# Mutating a nanobody against 3-ketoacyl-ACP reductase

The target, 3-ketoacyl-ACP reductase: MRLEGKTAIVTGGASGFGEGIVRKFLAEGAEVMIADLNGEKAAALAEELGCYACAVDVSDWGSVQGMALAADKTFGVADILVNNAGVTHLPQAMEDVTEEDFDRVIAVNCKSIYLMARALVPGMKERGSGAILNMASTAGVSPRPKLNWYNASKGWVNTATRTMAVELAPEGIRVNALNPVAGETPLLKSFMGEDTPEMRAKFLSTIPIGRFSTPEDMGNAACYLCSDEAGMVTGVCMEVDGGRCI

The starting nanobody, numbered sequentially rather than by an antibody scheme: QVQLVESGGGLVQAGGSLRLSCAASGNTSGIILAGWYRQTPGSQRELVATIVRFNWDPAGNTNYVDSVKGRFTISGDNAKNTVYLQMSSLKPEDTAVYYCNLVQENDYSPKGYDYWGQGTQVTVSS

In silico complex, binder last:
């Protein structure tokens, strides 16, 4: 088992890519805390899978601090942090995005990485080990129109990953990102605006492999990057995109 | 400062139930986590249960050590600043001093500000 004896916190772990990562990590012998804004869904999934859950608003320091302390008291300083919680605004012209939607996107997609690091990195430094995985997007690499501020937030995540990696490598902590292409997740409709066969075909036409990504695809990629097998891999923003960004 | 007072301990026969209470007073704003711990003579204090005290749906806010899952329930009453541990199907190995812990938000440290009660004895007879 590739993650035997590892402890992990997965934000946004109650659905979508996060759920795929949770399932894969458990299958590989990790202990996992599902950290999700939807506490009821997180608890239900944790009961099904035999793991831990904690409700959290990743954009709020008090909430993040409480979750991190609960995790520490449950299984100690986490070995792995997956920053997967994310949101988008609907497709629209950049100037039409409300300030409220803009702030929400930045707070959940970007500020959360800062808050989670603020809560968890000190313990990882003290131990001299850790792995952080940030869920970015092909949107941060090869953006499409009409999602301007979401795209920018994921570009931010890719840069944050690299700068975190440079700073934390001497401390024995690796930091990487995934850049998934559009996936079969609850968020897919939000990216398309409408979930129609025509819109699906449009998105698929840009993916050489010819299918959307899946939660299982992200679980597999996350498992490698968070495992000891990836000991020389840090600062990598890895496309899991079926060739979308070539 | 936050002061914690535990109550509800005592002697109970195996299979019985007890409800522990932990009342908080003082400056209780910004409490982010509560927990129950227990300690037997000669051992370290060990976690029993935690609850994240944030204004979300209570579901998903609790975690338990395996030995008490399905038998113990941690809960809170924000209006009363009180945390509870409902214990059922008690076993002799549950005998311990039970301590309440509250953690207050700290903007300058990831550890928070810890507060502990003085403990309440639970004794389960066979």
């Amino acid at each position: 088992m590739r993650l035997e004896g590892k402890t992990a916190i997965v934000t946004g772990g109650a659905s979508g890519f996060g759920e795929g990562i949770v399932r894969k990590f458990l299958a590989e012998g990790a202990e996992v805390m599902i950290a999700d804004l939807n506490g009821e869904k997180a608890a239900a999934l944790a009961e099904e899978l035999g793991c831990y859950a904690c409700a959290v608003d990743v954009s709020d320091w008090g909430s993040v601090q409480g979750m991190a302390l609960a995790a520490d008291k449950t299984f100690g300083v986490a070995d792995i942090l997956v920053n997967n919680a994310g949101v988008t605004h609907l497709p629209q012209a950049m100037e039409d995005v409300t300030e409220e939607d803009f702030d929400r996107v930045i707070a959940v997609n970007c500020k959360s990485i800062y808050l989670m690091a603020r809560a968890l990195v000190p313990g990882m430094k003290e131990r001299g080990s850790g792995a952080i995985l940030n869920m970015a997007s092909t949107a941060g690499v090869s953006p499409r129109p009409k999602l301007n501020w979401y795209n920018a937030s994921k570009g931010w995540v890719n840069t944050a990953t690299r700068t975190m990696a440079v700073e934390l490598a001497p401390e024995g902590i690796r930091v990487n990102a995934l850049n998934p292409v559009a996936g079969e997740t609850p968020l897919l409709k939000s990216f398309m605006g409408e979930d129609t066969p025509e819109m699906r075909a449009k998105f698929l036409s840009t993916i050489p492999i010819g299918r959307f990504s899946t939660p299982e695809d992200m679980g597999n990629a996350a498992c490698y990057l968070c495992s000891d097998e990836a000991g020389m891999v840090t600062g990598v923003c890895m496309e899991v995109d079926g060739g979308r960004c070539i | 400062q936050v002061q914690l007072v535990e109550s509800g301990g005592g002697l109970v026969q195996a299979g019985g139930s007890l409800r522990l209470s932990c009342a908080a007073s003082g400056n209780t704003s910004g409490i982010i986590l509560a927990g129950w711990y227990r300690q037997t003579p000669g051992s370290q204090r060990e976690l029993v249960a935690t609850i994240v005290r944030f204004n979300w749906d209570p579901a998903g806010n609790t975690n338990y050590v395996d030995s008490v899952k399905g038998r113990f329930t941690i809960s809170g009453d924000n209006a009363k600043n009180t945390v509870y541990l409902q214990m059922s199907s008690l076993k002799p190995e549950d005998t311990a001093v039970y301590y309440c812990n509250l953690v207050q938000e700290n903007d300058y440290s990831p550890k928070g500000y810890d507060y502990w009660g003085q403990g309440t004895q639970v004794t389960v007879s066979s």

All structures and binding effects here are computed predictions, not measurements.

## Round 1: S109D

S109, in the nanobody's CDR3, makes a backbone hydrogen bond with target Q65. Changing it to aspartate is computed to be neutral, so the starting design remains the current lead.

D109 keeps that bond, as expected of a main-chain interaction. Elsewhere, binder G60 loses its hydrogen bond to target G39, binder N63 its packing against target Y52, and binder D114 its salt bridge with target K73. Those contacts may therefore contribute little.

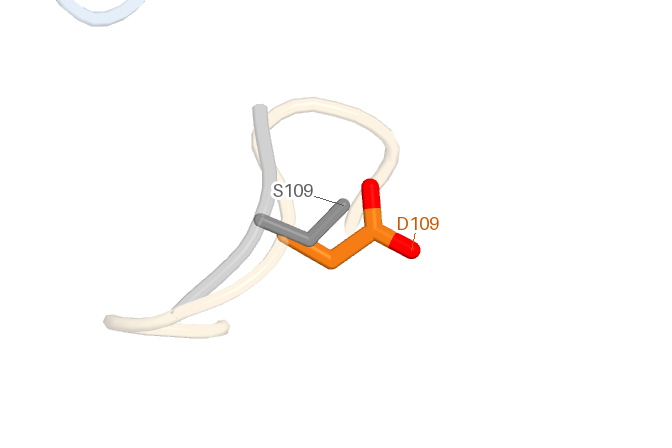
S109D, with the old side chain gray and the new one orange; target residues, blue in these close-ups, are too distant to appear here. Each close-up shows one of several predicted models, with close polar atoms joined by dashes; the text follows the consensus of the predictions, so the two can differ.

## Round 2: P110E

Next along CDR3, P110 hydrogen-bonds through its backbone to target Q65 and rests against target A119 and P122. Glutamate here brings a predicted gain, and P110E joins the current lead.

E110 has the same partners as the proline. Farther away, binder D57 no longer sits close to the like-charged target E40, while the contacts of binder G60 with target G39 and binder N63 with target Y52 drop out. Relief of that repulsion may help, as may a less constrained loop, but the local contacts alone do not explain the gain.

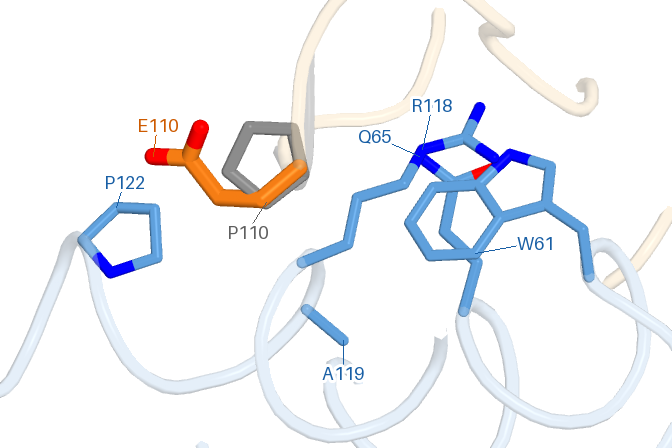
P110E beside target W61, Q65, R118, A119 and P122.

## Round 3: G112T

G112 of CDR3 only grazes target Q65 and L69. Threonine in its place is computed to be strongly unfavorable, and the glycine stays.

The variant cannot be placed reliably on the target, so there are no new contacts to read. Glycine fits tight spaces and adopts backbone angles that other residues find costly, and the loop may depend on either property.

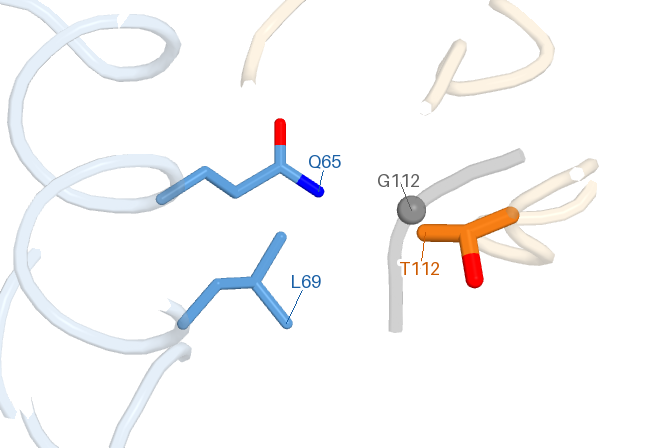
G112T with target Q65 and L69.

## Round 4: S109L

Leucine now replaces CDR3's S109, whose link to the target is the backbone hydrogen bond with Q65. The result is a large predicted loss, and the current lead is unchanged.

No trustworthy arrangement of the complex emerges. Since aspartate is tolerated here, albeit before P110E, the position probably faces solvent and suits a small polar residue. A bulky hydrophobic one may push the loop into another shape.

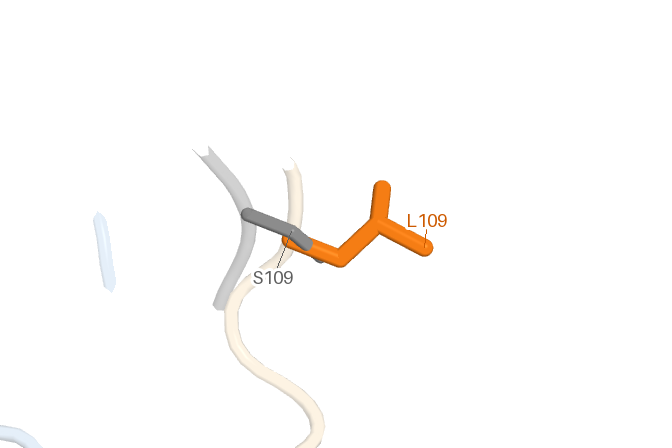
S109L, with no target residue near enough to show.

## Round 5: T50M

T50, in CDR2, makes only glancing contact with target K73. Mutation to methionine is computed to be favorable and is carried forward alongside P110E.

M50 lies against target A70 and K73, and binder F54 picks up packing with target V56. The longer, flexible side chain probably reaches a nonpolar patch that threonine cannot, formed on the target helix by the alanine's methyl group and the lysine's hydrocarbon stem.

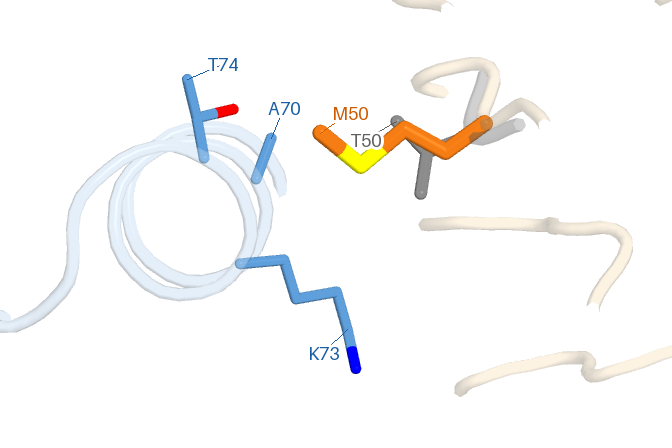
T50M next to target A70, K73 and T74.

## Round 6: G30N

G30 sits in CDR1 and has no persistent contact with the target. Asparagine gives neither a predicted gain nor a loss, so the current lead keeps its glycine.

N30 finds no steady partner either. The position appears to lie outside the interface, where a small polar side chain makes little difference.

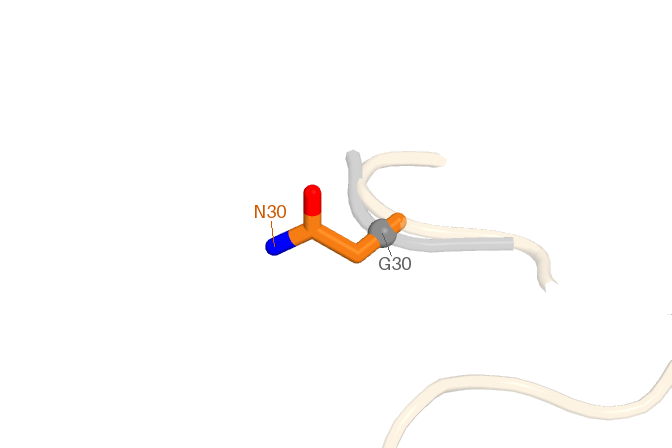
G30N, with no target residue within drawing range.

## Round 7: I32P

I32 of CDR1 nestles against G62, Q65 and G66 on the target helix. Substituting proline produces a large predicted loss and is not kept.

The model no longer settles on a credible binding mode. The target's glycines leave a shallow hollow that isoleucine is well shaped to cover. Proline reaches less far, restricts the backbone and removes its amide hydrogen, so both packing and loop shape may suffer.

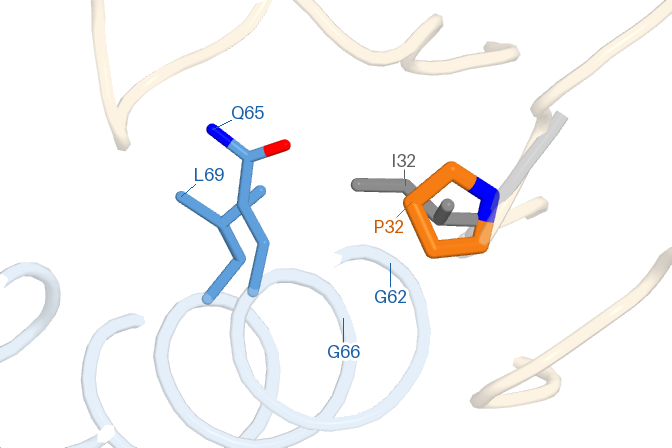
I32P, overlaid on the earlier design's pose, with target G62, Q65, G66 and L69.

## Round 8: D107Q

D107, in CDR3, engages target R118 through a backbone hydrogen bond. With glutamine there is a predicted gain, and the current lead now carries P110E, T50M and D107Q.

Q107 preserves the backbone bond and adds a side-chain hydrogen bond to the same arginine. Aspartate might seem the natural partner for a positive charge, but it forms no salt bridge in the model. Glutamine is a methylene longer, which likely brings its amide oxygen within reach of the guanidinium group.

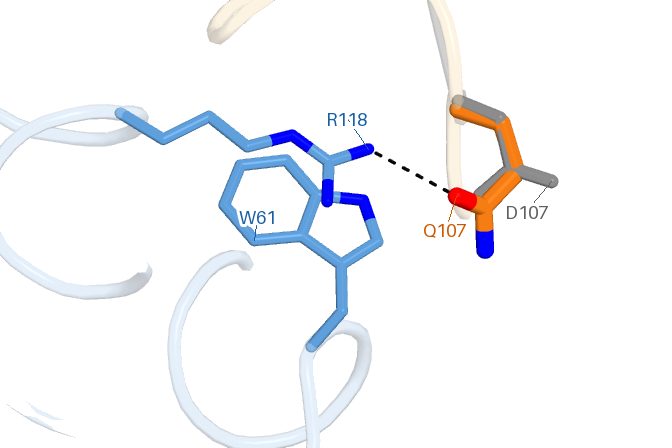
D107Q alongside target W61 and R118.

## Round 9: N101H

At the base of CDR3, N101 just brushes target K73. Histidine is computed to be unfavorable, and asparagine is retained.

H101 engages that lysine no more closely, while binder L33 loses its packing against target A70. The larger ring may disturb neighboring side chains without adding a useful contact of its own.

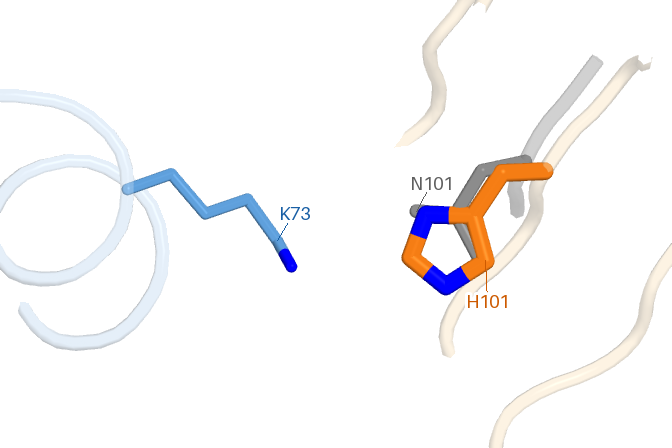
N101H near target K73.

## Round 10: V103F

In the current lead, V103 of CDR3 is only in light contact with target L69. Enlarging it to phenylalanine leads to a large predicted loss, so valine stays.

The variant's position on the target is too uncertain to assign contacts. A light touch need not mean spare room: the ring may collide with the target helix or with the nanobody's own CDR3.

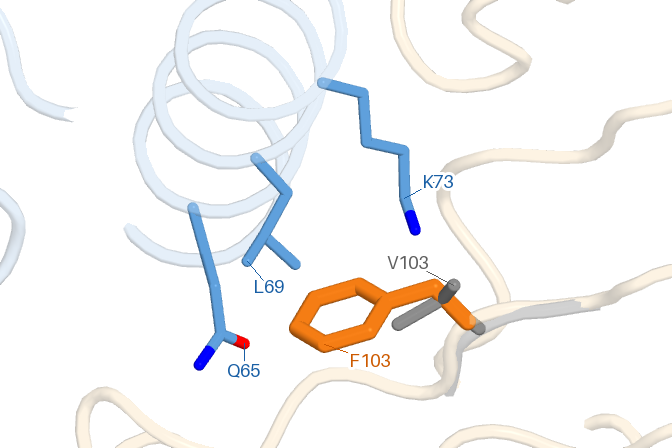
V103F, superimposed on the earlier design's pose, with target Q65, L69 and K73.

## Round 11: Q107F

Binder Q107 holds target R118 through both backbone and side-chain hydrogen bonds. Swapping it for phenylalanine is computed to be unfavorable, leaving the current lead as it is.

F107 retains the backbone bond and leans on target W61, but the side-chain bond is gone, and binder L33 slips away from target A70. The new aromatic packing apparently does not repay what is given up.

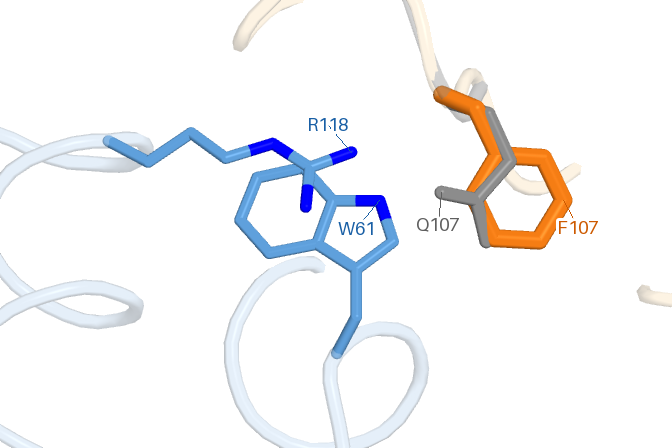
Q107F with target W61 and R118.

## Round 12: G112V

Valine is tried at G112, the CDR3 residue that skims target Q65 and L69. The predicted loss is large, and the mutation is dropped.

As with threonine, no dependable complex is obtained. Both residues branch at the beta carbon, but only threonine is polar, so their shared outcome points to crowding or backbone strain more than to polarity.

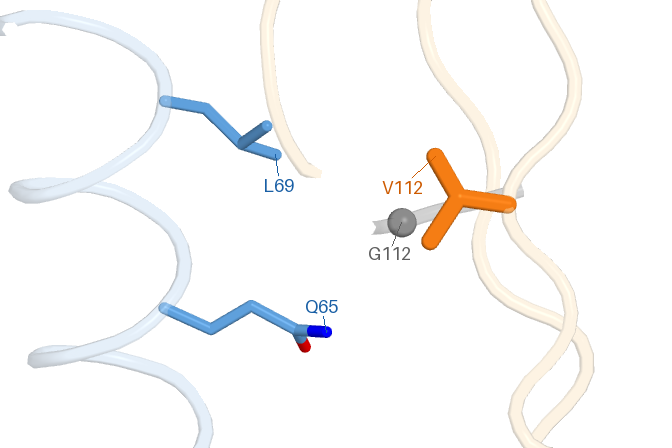
G112V beside target Q65 and L69.

## Round 13: L33A

L33, in CDR1, lies across target L69, A70 and K73. Trimming it to alanine leaves predicted binding about the same, and the current lead keeps leucine.

A33 has only a faint contact with target L69. However, binder M50 and V103 now pack against that leucine, and binder V52 against target G66. These neighbors seem to compensate, suggesting that the hydrophobic patch shares its load among several residues.

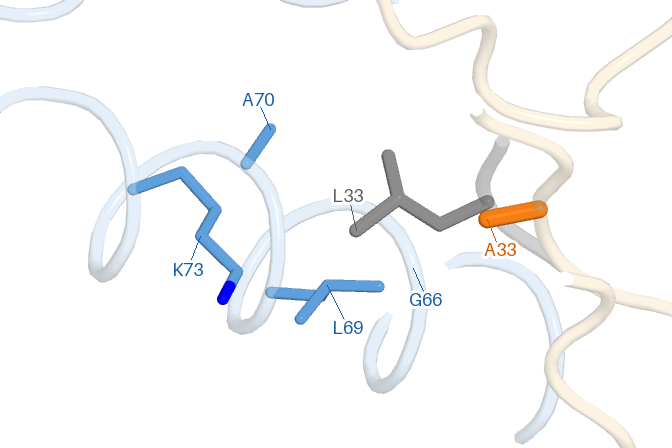
L33A facing target G66, L69, A70 and K73.

## Round 14: Q107V

Valine replaces CDR3's Q107, whose backbone and side chain both bond to target R118. This gives a predicted loss, so glutamine remains.

V107 makes only the backbone bond. Aspartate, phenylalanine and valine all lack the side-chain hydrogen bond and all trail glutamine, which supports that bond as the source of its advantage.

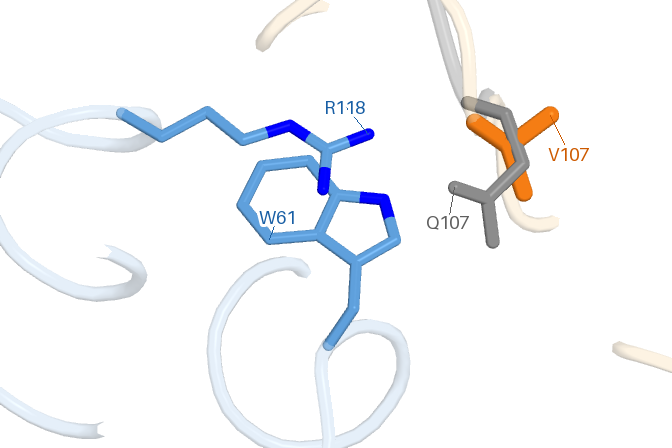
Q107V near target W61 and R118.

## Round 15: N106L

N106 of CDR3 forms backbone hydrogen bonds with target W61 and Q65. Leucine is computed to be strongly unfavorable and is not adopted.

L106 keeps those bonds, but binder Q107 loses its side-chain bond to target R118. Asparagine may help shape the turn that positions its neighbor, although this contact change may not account for so large a loss.

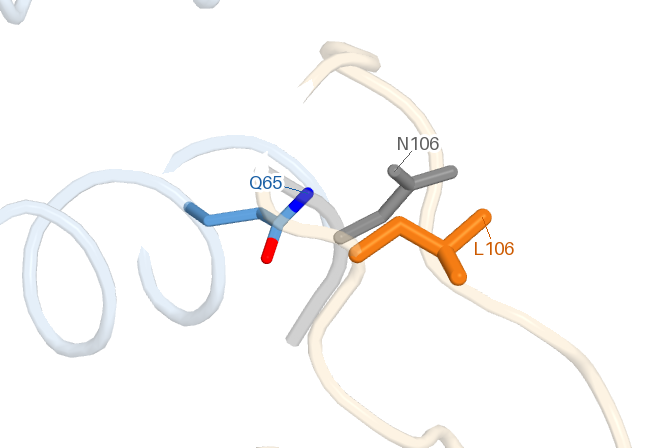
N106L with target Q65.

## The design carrying T50M, D107Q and P110E

The best design overall combines these mutations, with a confidently modelled interface and a large predicted gain over the start.

Its sequence: QVQLVESGGGLVQAGGSLRLSCAASGNTSGIILAGWYRQTPGSQRELVAMIVRFNWDPAGNTNYVDSVKGRFTISGDNAKNTVYLQMSSLKPEDTAVYYCNLVQENQYSEKGYDYWGQGTQVTVSS

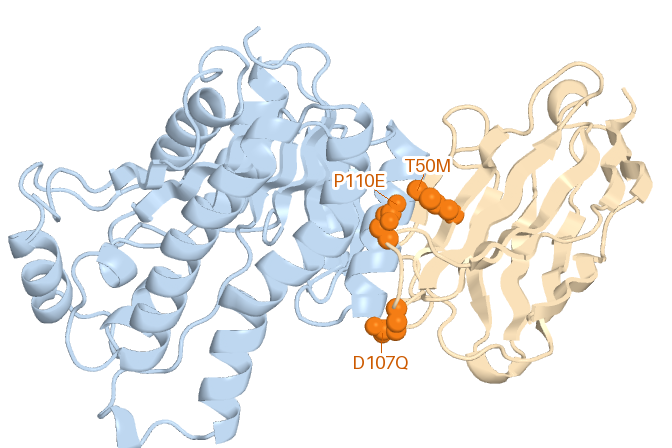
The whole final complex, with the target pale blue, the nanobody pale orange and the side chains changed by T50M, D107Q and P110E as orange spheres.

## What the predictions favor against this target

The predictions favor nonpolar cover for the target helix from G62 to K73. Binder I32 fits over its glycines, while a long, flexible side chain at binder position 50 reaches target A70 and K73. Binder L33 shares this patch but can shrink with little effect. Binder Y37 hydrogen-bonds to target K73, binder V52 and F54 pack along target C54, A55 and D57, and binder G60 and N61 bond to the backbone of target A55, though no mutation tests these positions.

CDR3 supplies backbone hydrogen bonds from positions 106, 107, 109 and 110 to target W61, Q65 and R118, so preserving its shape appears central. The favored binder residues are asparagine at 106, glutamine at 107 to reach the arginine, a small polar residue at 109, glutamate over proline at 110, and glycine at 112.

The changes to avoid in the binder, by these predictions, are hydrophobic side chains at 106, 107 or 109, beta-branched ones at 112, rings at 101 or 103, and proline at 32. Several of these positions hardly touch the target, so sparse contacts are no assurance that a residue is free to change.